Biochemist: A lysine on one target helix meets a tyrosine, a leucine and a tryptophan from our 92-residue minibinder. The target is the preprotein translocase subunit SecB from Bacillota.

Its sequence is: MIEYSLKALTADELSFKVNPIKAAPDTKFEIKPVFTRQIRQANENPKVNIVILECKIESTEESPKPFNLHARFVGVFEVNNMASDEDKRIFAINATETMFPYLRAAVTNLTADALINPLTLPVVPGATLFPEDRGPNQYTLNFDPKVVN

The starting binder is: SNSDEENDAQFIKHARRLIRAIRRGDDDGIYREGRRVNEFSHDESKHLKVLEVDAEKGTAEVEYILNGDKWIQVVSFDELAELLRRAMRARQ

Computed backbone of the complex, before any changes:
């Protein structure tokens, strides 16, 4: 059974930029954050695993947004008894559940600091944020990210 | 698609060459074939890239996808050969 603990957590990118979009006062924008997750094992100590959890909102011509937002968190975990691919899956899920509340708060704070309606990401189990995390016997949860009007 | 099959075939070709270079201790071959493997590692679901090679230590920094996650770690050349075999099997 894997054992893990968070030793450090840092946001190494917090950025927000308002886009100069002229729109009617009641214009609705559909905000669909894109999440990514990456794990790096430390060269000198394979028990140390660095998890990078990111959220991006980017305006495009096909899907214009009133802002661009990027939040990237880096979590340093000490992990024991992680050997199999299934152990790595479980760790990634648990690390996401540990880190996501901080990412969620950062997104809310970034939008609130710009004096726009704060964007609050939903509370989700880690197993549902990245659909690929579901194992053959895992309980499947529906995930429906909050849409900001 | 036809380009996906060509890409997979090229990956397998260069992955085999990289494994042979490792067995022979052909450092120039390891660097060369590592770069070639990367050129054909486009599919995020079957992704394996050789980011950095240290022939003196007999190690390589690799980037691969496991369960939808990008993993980056330093592995021995023996471990790299096993990762390459796994990535080849995924394309067959």
């Amino acid at each position: 059974m894997i054992e893990y603990s968070l030793k450090a957590l840092t946001a190494d990118e917090l950025s927000f930029k308002v886009n100069p979009i002229k729109a009617a006062p009641d214009t609705k924008f559909e905000i669909k954050p894109v999440f990514t997750r990456q794990i790096r094992q430390a060269n000198e100590n394979p028990k140390v695993n660095i998890v990078i959890l990111e959220c991006k909102i980017e305006s495009t011509e096909e899907s214009p947004k009133p802002f661009n937002l990027h939040a990237r968190f880096v979590g340093v975990f000490e992990v024991n008894n992680m050997a199999s691919d299934e152990d790595k899956r479980i760790f990634a899920i648990n690390a996401t559940e540990t880190m996501f509340p901080y990412l969620r708060a950062a997104v809310t704070n970034l939008t609130a600091d710009a004096l726009i309606n704060p964007l609050t990401l939903p509370v989700v189990p880690g197993a549902t944020l990245f659909p690929e995390d579901r194992g053959p016997n895992q309980y499947t949860l529906n995930f429906d990210p909050k849409v900001v009007n | 698609s036809n380009s996906d099959e060509e890409n997979d075939a090229q990956f397998i070709k260069h992955a085999r060459r990289l494994i042979r270079a490792i067995r022979r201790g052909d450092d120039d071959g390891i660097y060369r074939e590592g770069r070639r493997v990367n050129e054909f590692s486009h599919d995020e679901s079957k992704h394996l890239k050789v980011l950095e090679v240290d022939a003196e230590k007999g190690t390589a920094e690799v980037e691969y996808i496991l369960n939808g996650d990008k993993w980056i770690q330093v592995v021995s050349f023996d471990e790299l050969a096993e990762l390459l075999r796994r990535a080849m099997r995924a394309r067959q």

How do they fit together?

Structural biologist: That lysine is the target's K88. Nearby, the binder's third strand pairs with a target strand, through backbone hydrogen bonds from binder K70 and I72 to target I39 and Q41. Every structure and binding outcome here is computed from a modelled interface, not measured. Each variant mutates the best binder so far, the template.

Biochemist: Should I prioritize W71Q when choosing which binders to make?

Structural biologist: No, predicted binding falls sharply. W71, on the binder's third strand, rests against target I39, M82 and K88. With glutamine there is no reliable bound arrangement, probably because a smaller, polar side chain cannot cover that largely nonpolar surface.

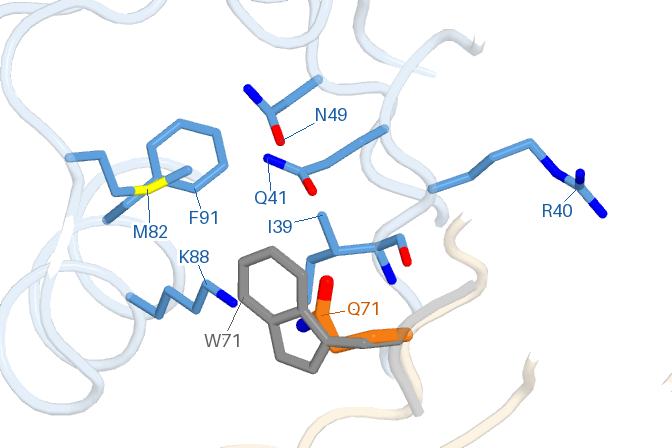
W71Q laid onto the template's pose, with the old side chain gray, the new one orange and target residues, including I39, M82 and K88, blue. Each close-up shows one of several predicted models, with close polar atoms joined by dashes; the text counts only contacts that most of the models share.

Biochemist: Does W71K with I72D improve recognition of the target?

Structural biologist: No, modelled recognition is far worse, and the binder's placement becomes uncertain. Besides losing the tryptophan, it trades an isoleucine lying against target Q38 and R40 for aspartate, a poor strand former. Either change could be responsible.

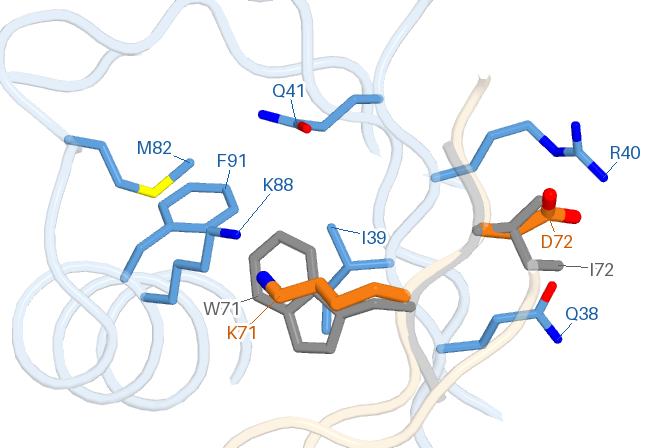
W71K and I72D on the template's pose, near target Q38, I39, R40, M82 and K88.

Biochemist: Is it correct that D69F with R86V outperforms the template?

Structural biologist: No, it is predicted to underperform badly, with no convincing complex. Binder D69 forms a salt bridge with target R37, and R86, on the binder's third helix, forms one with target D85. Nonpolar replacements can keep neither, which may explain the drop.

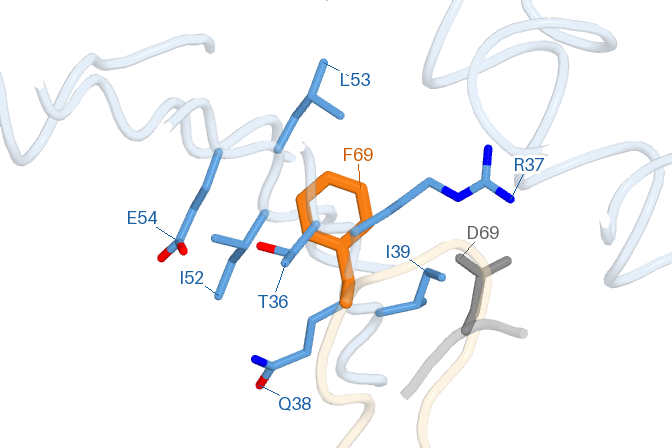
D69F on the template's pose, beside target R37, Q38 and I39.

Biochemist: Should E61A with D69M be a priority?

Structural biologist: No, expected binding drops steeply. Alanine removes the salt bridge from E61, on the binder's second strand, to target R40, while methionine removes the one to target R37. No dependable pose emerges, and I cannot apportion the loss between them.

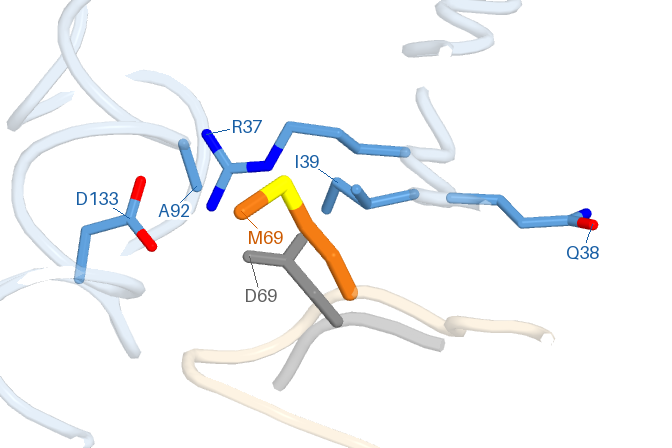
D69M on the template's pose, with target R37, I39 and D133.

Biochemist: Do L66A and K70R confer better recognition?

Structural biologist: No, predicted recognition worsens greatly, leaving the docking uncertain. L66, on the binder's second strand, leans on target D85 and K88, and alanine may be too short to reach them. Arginine keeps the charge of binder K70, which lies against target Q38, but that does not prove it harmless.

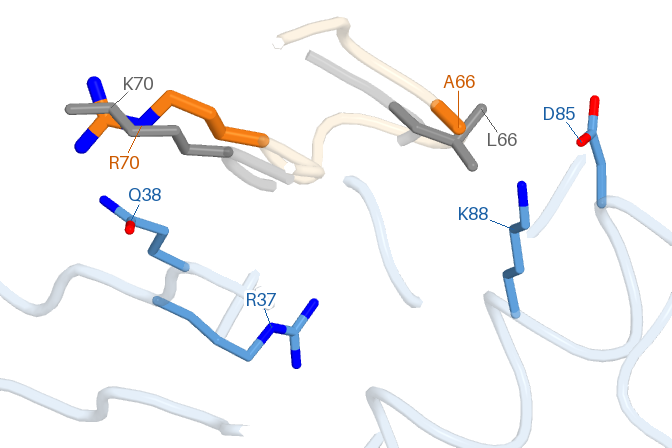
L66A and K70R, with target R37, Q38, D85 and K88.

Biochemist: Would you say L66E with N67G beats the template?

Structural biologist: No, its computed binding is far weaker, without a trustworthy pose. Glutamate puts a negative charge where leucine touches target D85, so repulsion is plausible. Glycine also removes the binder loop's side chain that meets target R89, and this pair alone cannot separate the effects.

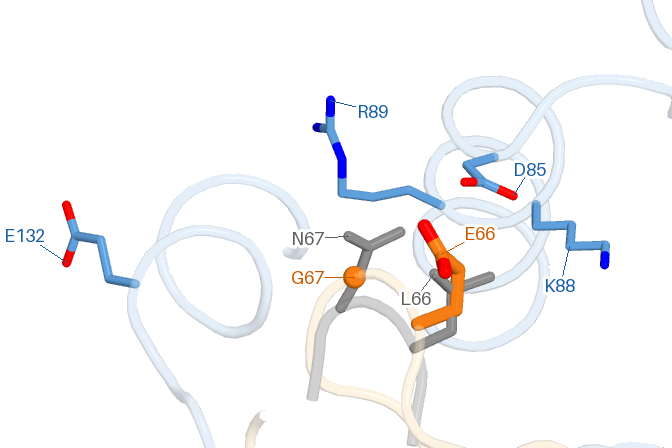
L66E and N67G, with target D85, K88, R89 and E132.

Biochemist: Is N67V with D69E worth making early?

Structural biologist: No, binding is predicted to fall a long way. Valine replaces a polar loop residue beside target R89, and glutamate lengthens the acid that pairs with target R37. The binder has no clear placement despite keeping its charge, so loop shape or side-chain reach may matter.

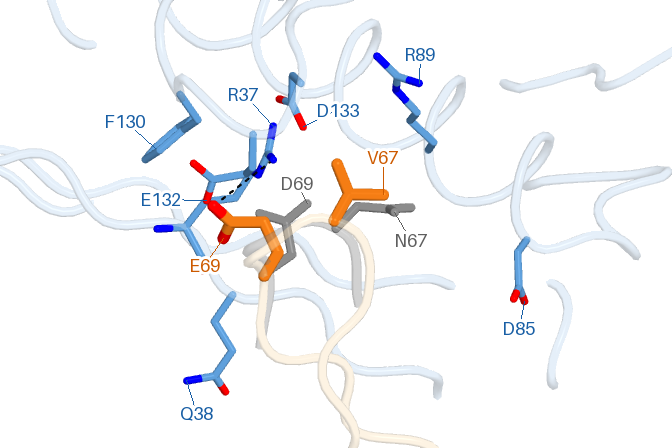
N67V and D69E, near target R37, R89, E132 and D133.

Biochemist: Does N67G with I72T improve recognition?

Structural biologist: No, predicted recognition is about the same. Glycine only grazes target R37 and R89. Threonine loses isoleucine's contact with target Q38, but still lies against R40 and keeps the backbone bonds to I39 and Q41. Its branched, strand-friendly shape may preserve the pairing. The template stays.

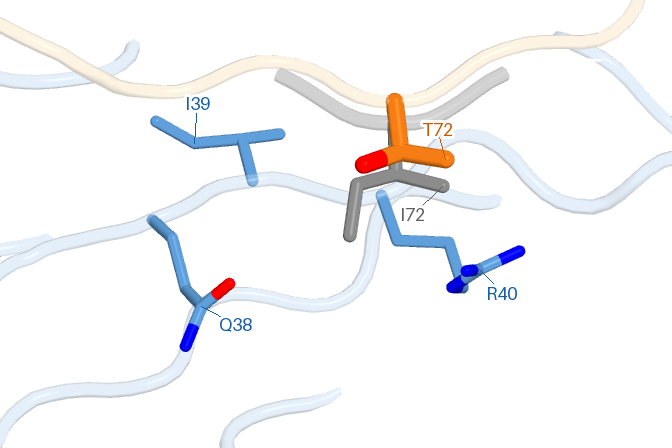
I72T, with target Q38, I39 and R40.

Biochemist: Is it fair to say N67W with K70Y outperforms the template?

Structural biologist: No, it falls far behind in predicted binding. Bulky aromatics replace the residues touching target R89 and Q38, and no credible complex results. Crowding is possible, but there are no reliable new contacts to show it.

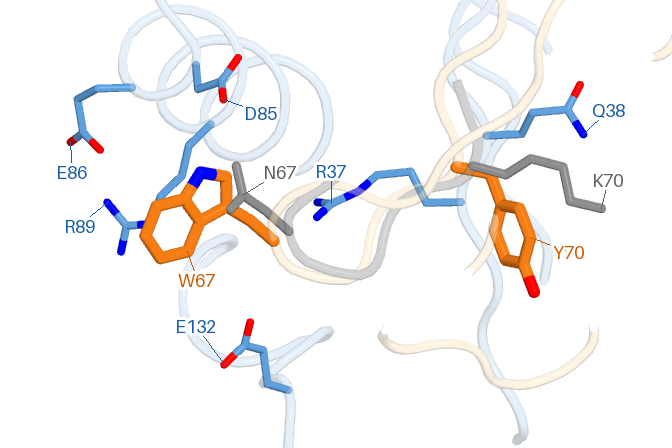
N67W and K70Y, near target R37, Q38, R89 and E132.

Biochemist: Should I prioritize N67G alone?

Structural biologist: There is no particular reason to; modelled binding is essentially unchanged, so it is not kept. The contact with target R89 dwindles to a light touch, suggesting that asparagine contributes little. That points to L66E as the likelier cause when those two mutations come together.

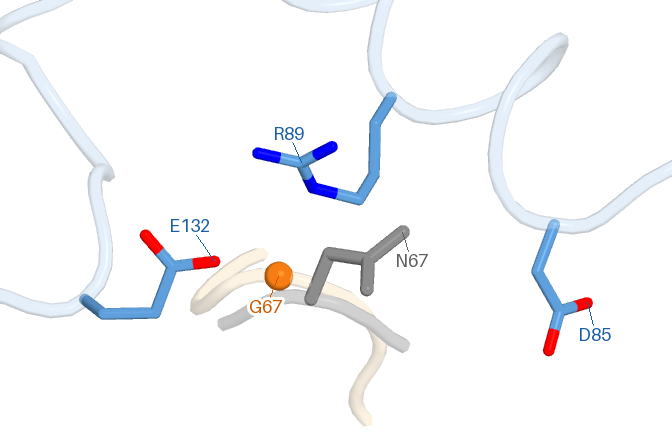
N67G, with target D85, R89 and E132.

Biochemist: Does K70V with W71S help recognition?

Structural biologist: No, computed recognition is much poorer, and the pose is unresolved. Valine shortens the side chain against target Q38, while serine offers little to target I39, M82 and K88. Given W71Q, losing the tryptophan could be enough, though valine's share is unknown.

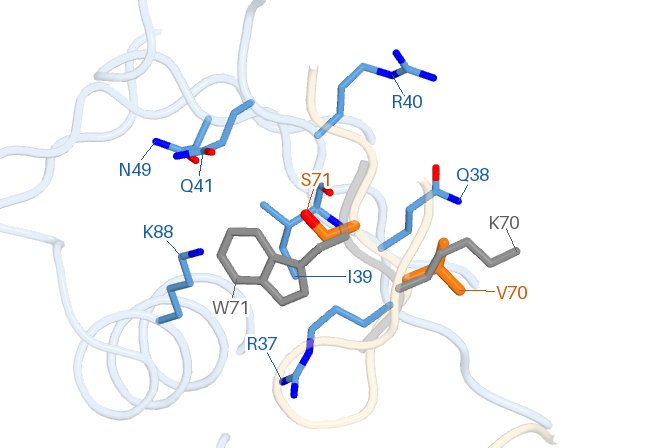
K70V and W71S on the template's pose, near target Q38, I39 and K88.

Biochemist: Is it correct that E61R with V74T outperforms the template?

Structural biologist: Yes, it is predicted to bind better and becomes the template. Binder position 61 gives up its salt bridge to target R40, but arginine hydrogen-bonds to the target's Q41 backbone and to N43, which it also rests against. On the binder's third strand, valine's contact with target N43 gives way to a backbone hydrogen bond between T74 and target Q41. These polar partners seem to suit the end of the target strand, though neither mutation can take sole credit.

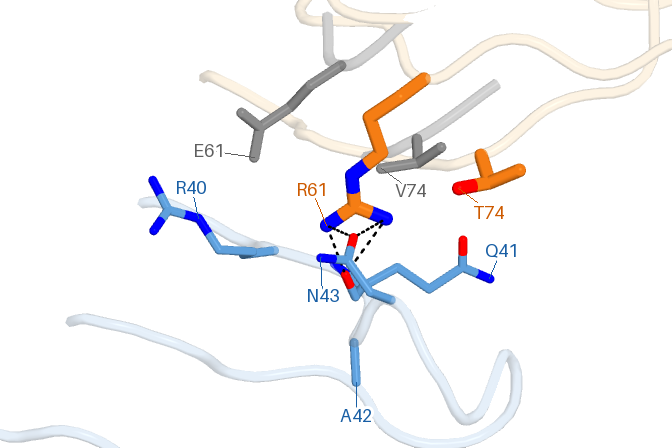
E61R and V74T, with target R40, Q41, A42 and N43.

Biochemist: On that template, should I prioritize N67I with I72K?

Structural biologist: No, expected binding falls sharply, with no settled pose. Isoleucine puts a branched, nonpolar group in the loop by target R89. Lysine brings a positive charge where binder I72 lies against target R40, which may repel it.

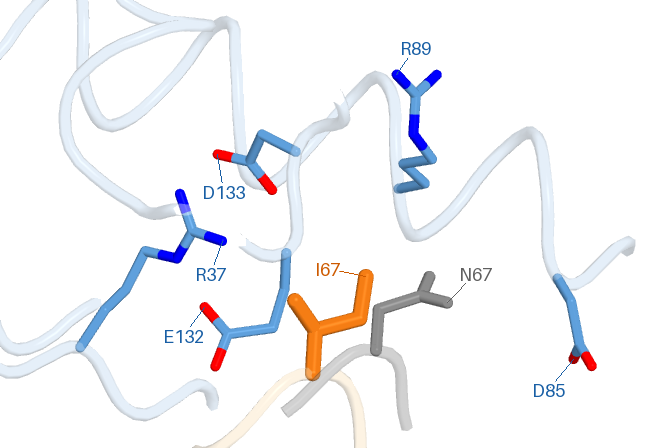
N67I on the template's pose, near target R37, R89 and E132.

Biochemist: Do N67D and E82R confer improved recognition?

Structural biologist: Yes, predicted recognition improves, and both join the template. E82, on the binder's third helix, has no steady target contact, whereas arginine there forms a salt bridge with target D85. Binder residue 67 shifts from touching target R89 to touching E132. Each also approaches a like charge, D67 near target E132 and R82 near target K88. The new bridge may outweigh those costs, but neither mutation appears alone.

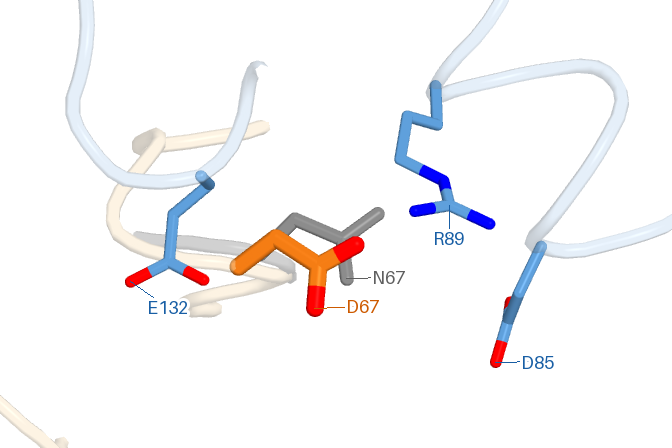
N67D, with target D85, R89 and E132.

Biochemist: Would you say L48F outperforms this template?

Structural biologist: Yes, its computed binding is better, and the mutation is kept. Position 48 is on the binder's first strand, where neither leucine nor phenylalanine steadily touches the target. The contacts do not explain this gain.

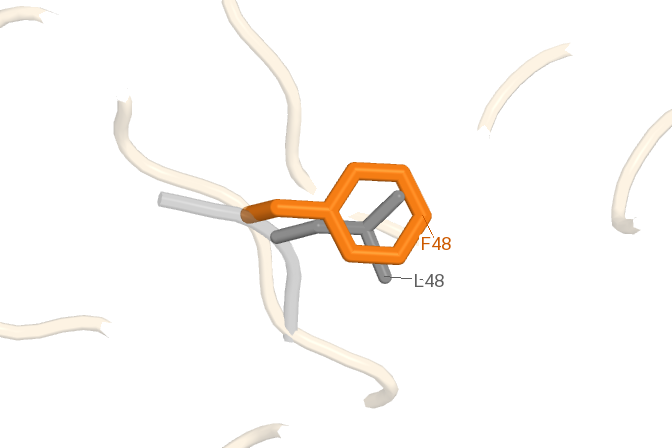
L48F, with no target residue close enough to be drawn.

Biochemist: Should I prioritize W71A?

Structural biologist: No, predicted binding drops steeply and the binder cannot be placed reliably. A methyl group presumably cannot replace the broad ring against target I39, M82 and K88, even with the gains made elsewhere.

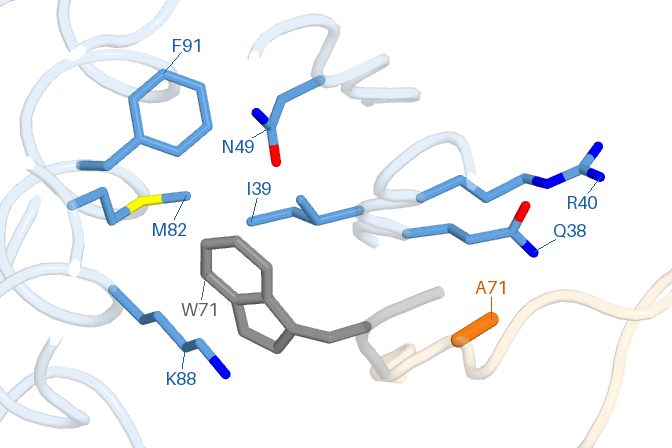
W71A on the template's pose, near target I39, M82, K88 and F91.

Biochemist: Which design comes out best overall?

Structural biologist: The one carrying L48F, E61R, N67D, V74T and E82R. Its predicted binding is far better than the starting binder's, and its interface is modelled with confidence.

Its sequence is: SNSDEENDAQFIKHARRLIRAIRRGDDDGIYREGRRVNEFSHDESKHFKVLEVDAEKGTARVEYILDGDKWIQTVSFDELARLLRRAMRARQ

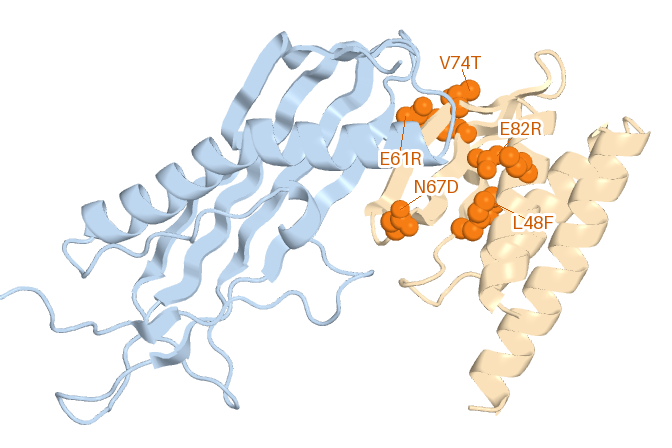
The whole final complex, with the target pale blue, the binder pale orange and side chains that differ from the start as orange spheres.

Biochemist: So what does this target want from a binder?

Structural biologist: The predictions favor a binder strand paired with target I39 and Q41, carrying W71 against target I39, M82 and K88. That tryptophan has the clearest support, since both single replacements fare far worse. Binder position 72 accepts isoleucine or threonine, and L66 appears to supply useful bulk against the target helix.

Around that core, they favor polar partners. Binder R61 and T74 together supply hydrogen bonds around target Q41 and N43. In the final model, binder R82 and R86 form salt bridges with target D85, D69 with target R37, and D67 now with target R89. Target K88 gets a salt bridge from binder E79 and hydrogen bonds from Y64 and Q73. Phenylalanine at binder position 48 is favored without any steady contact.

The predictions argue against replacing the binder's W71. More tentatively, because these mutations come in pairs, they also disfavor shrinking or charging L66, charging position 72, replacing D69 or K70, and putting bulky or branched nonpolar residues at 67.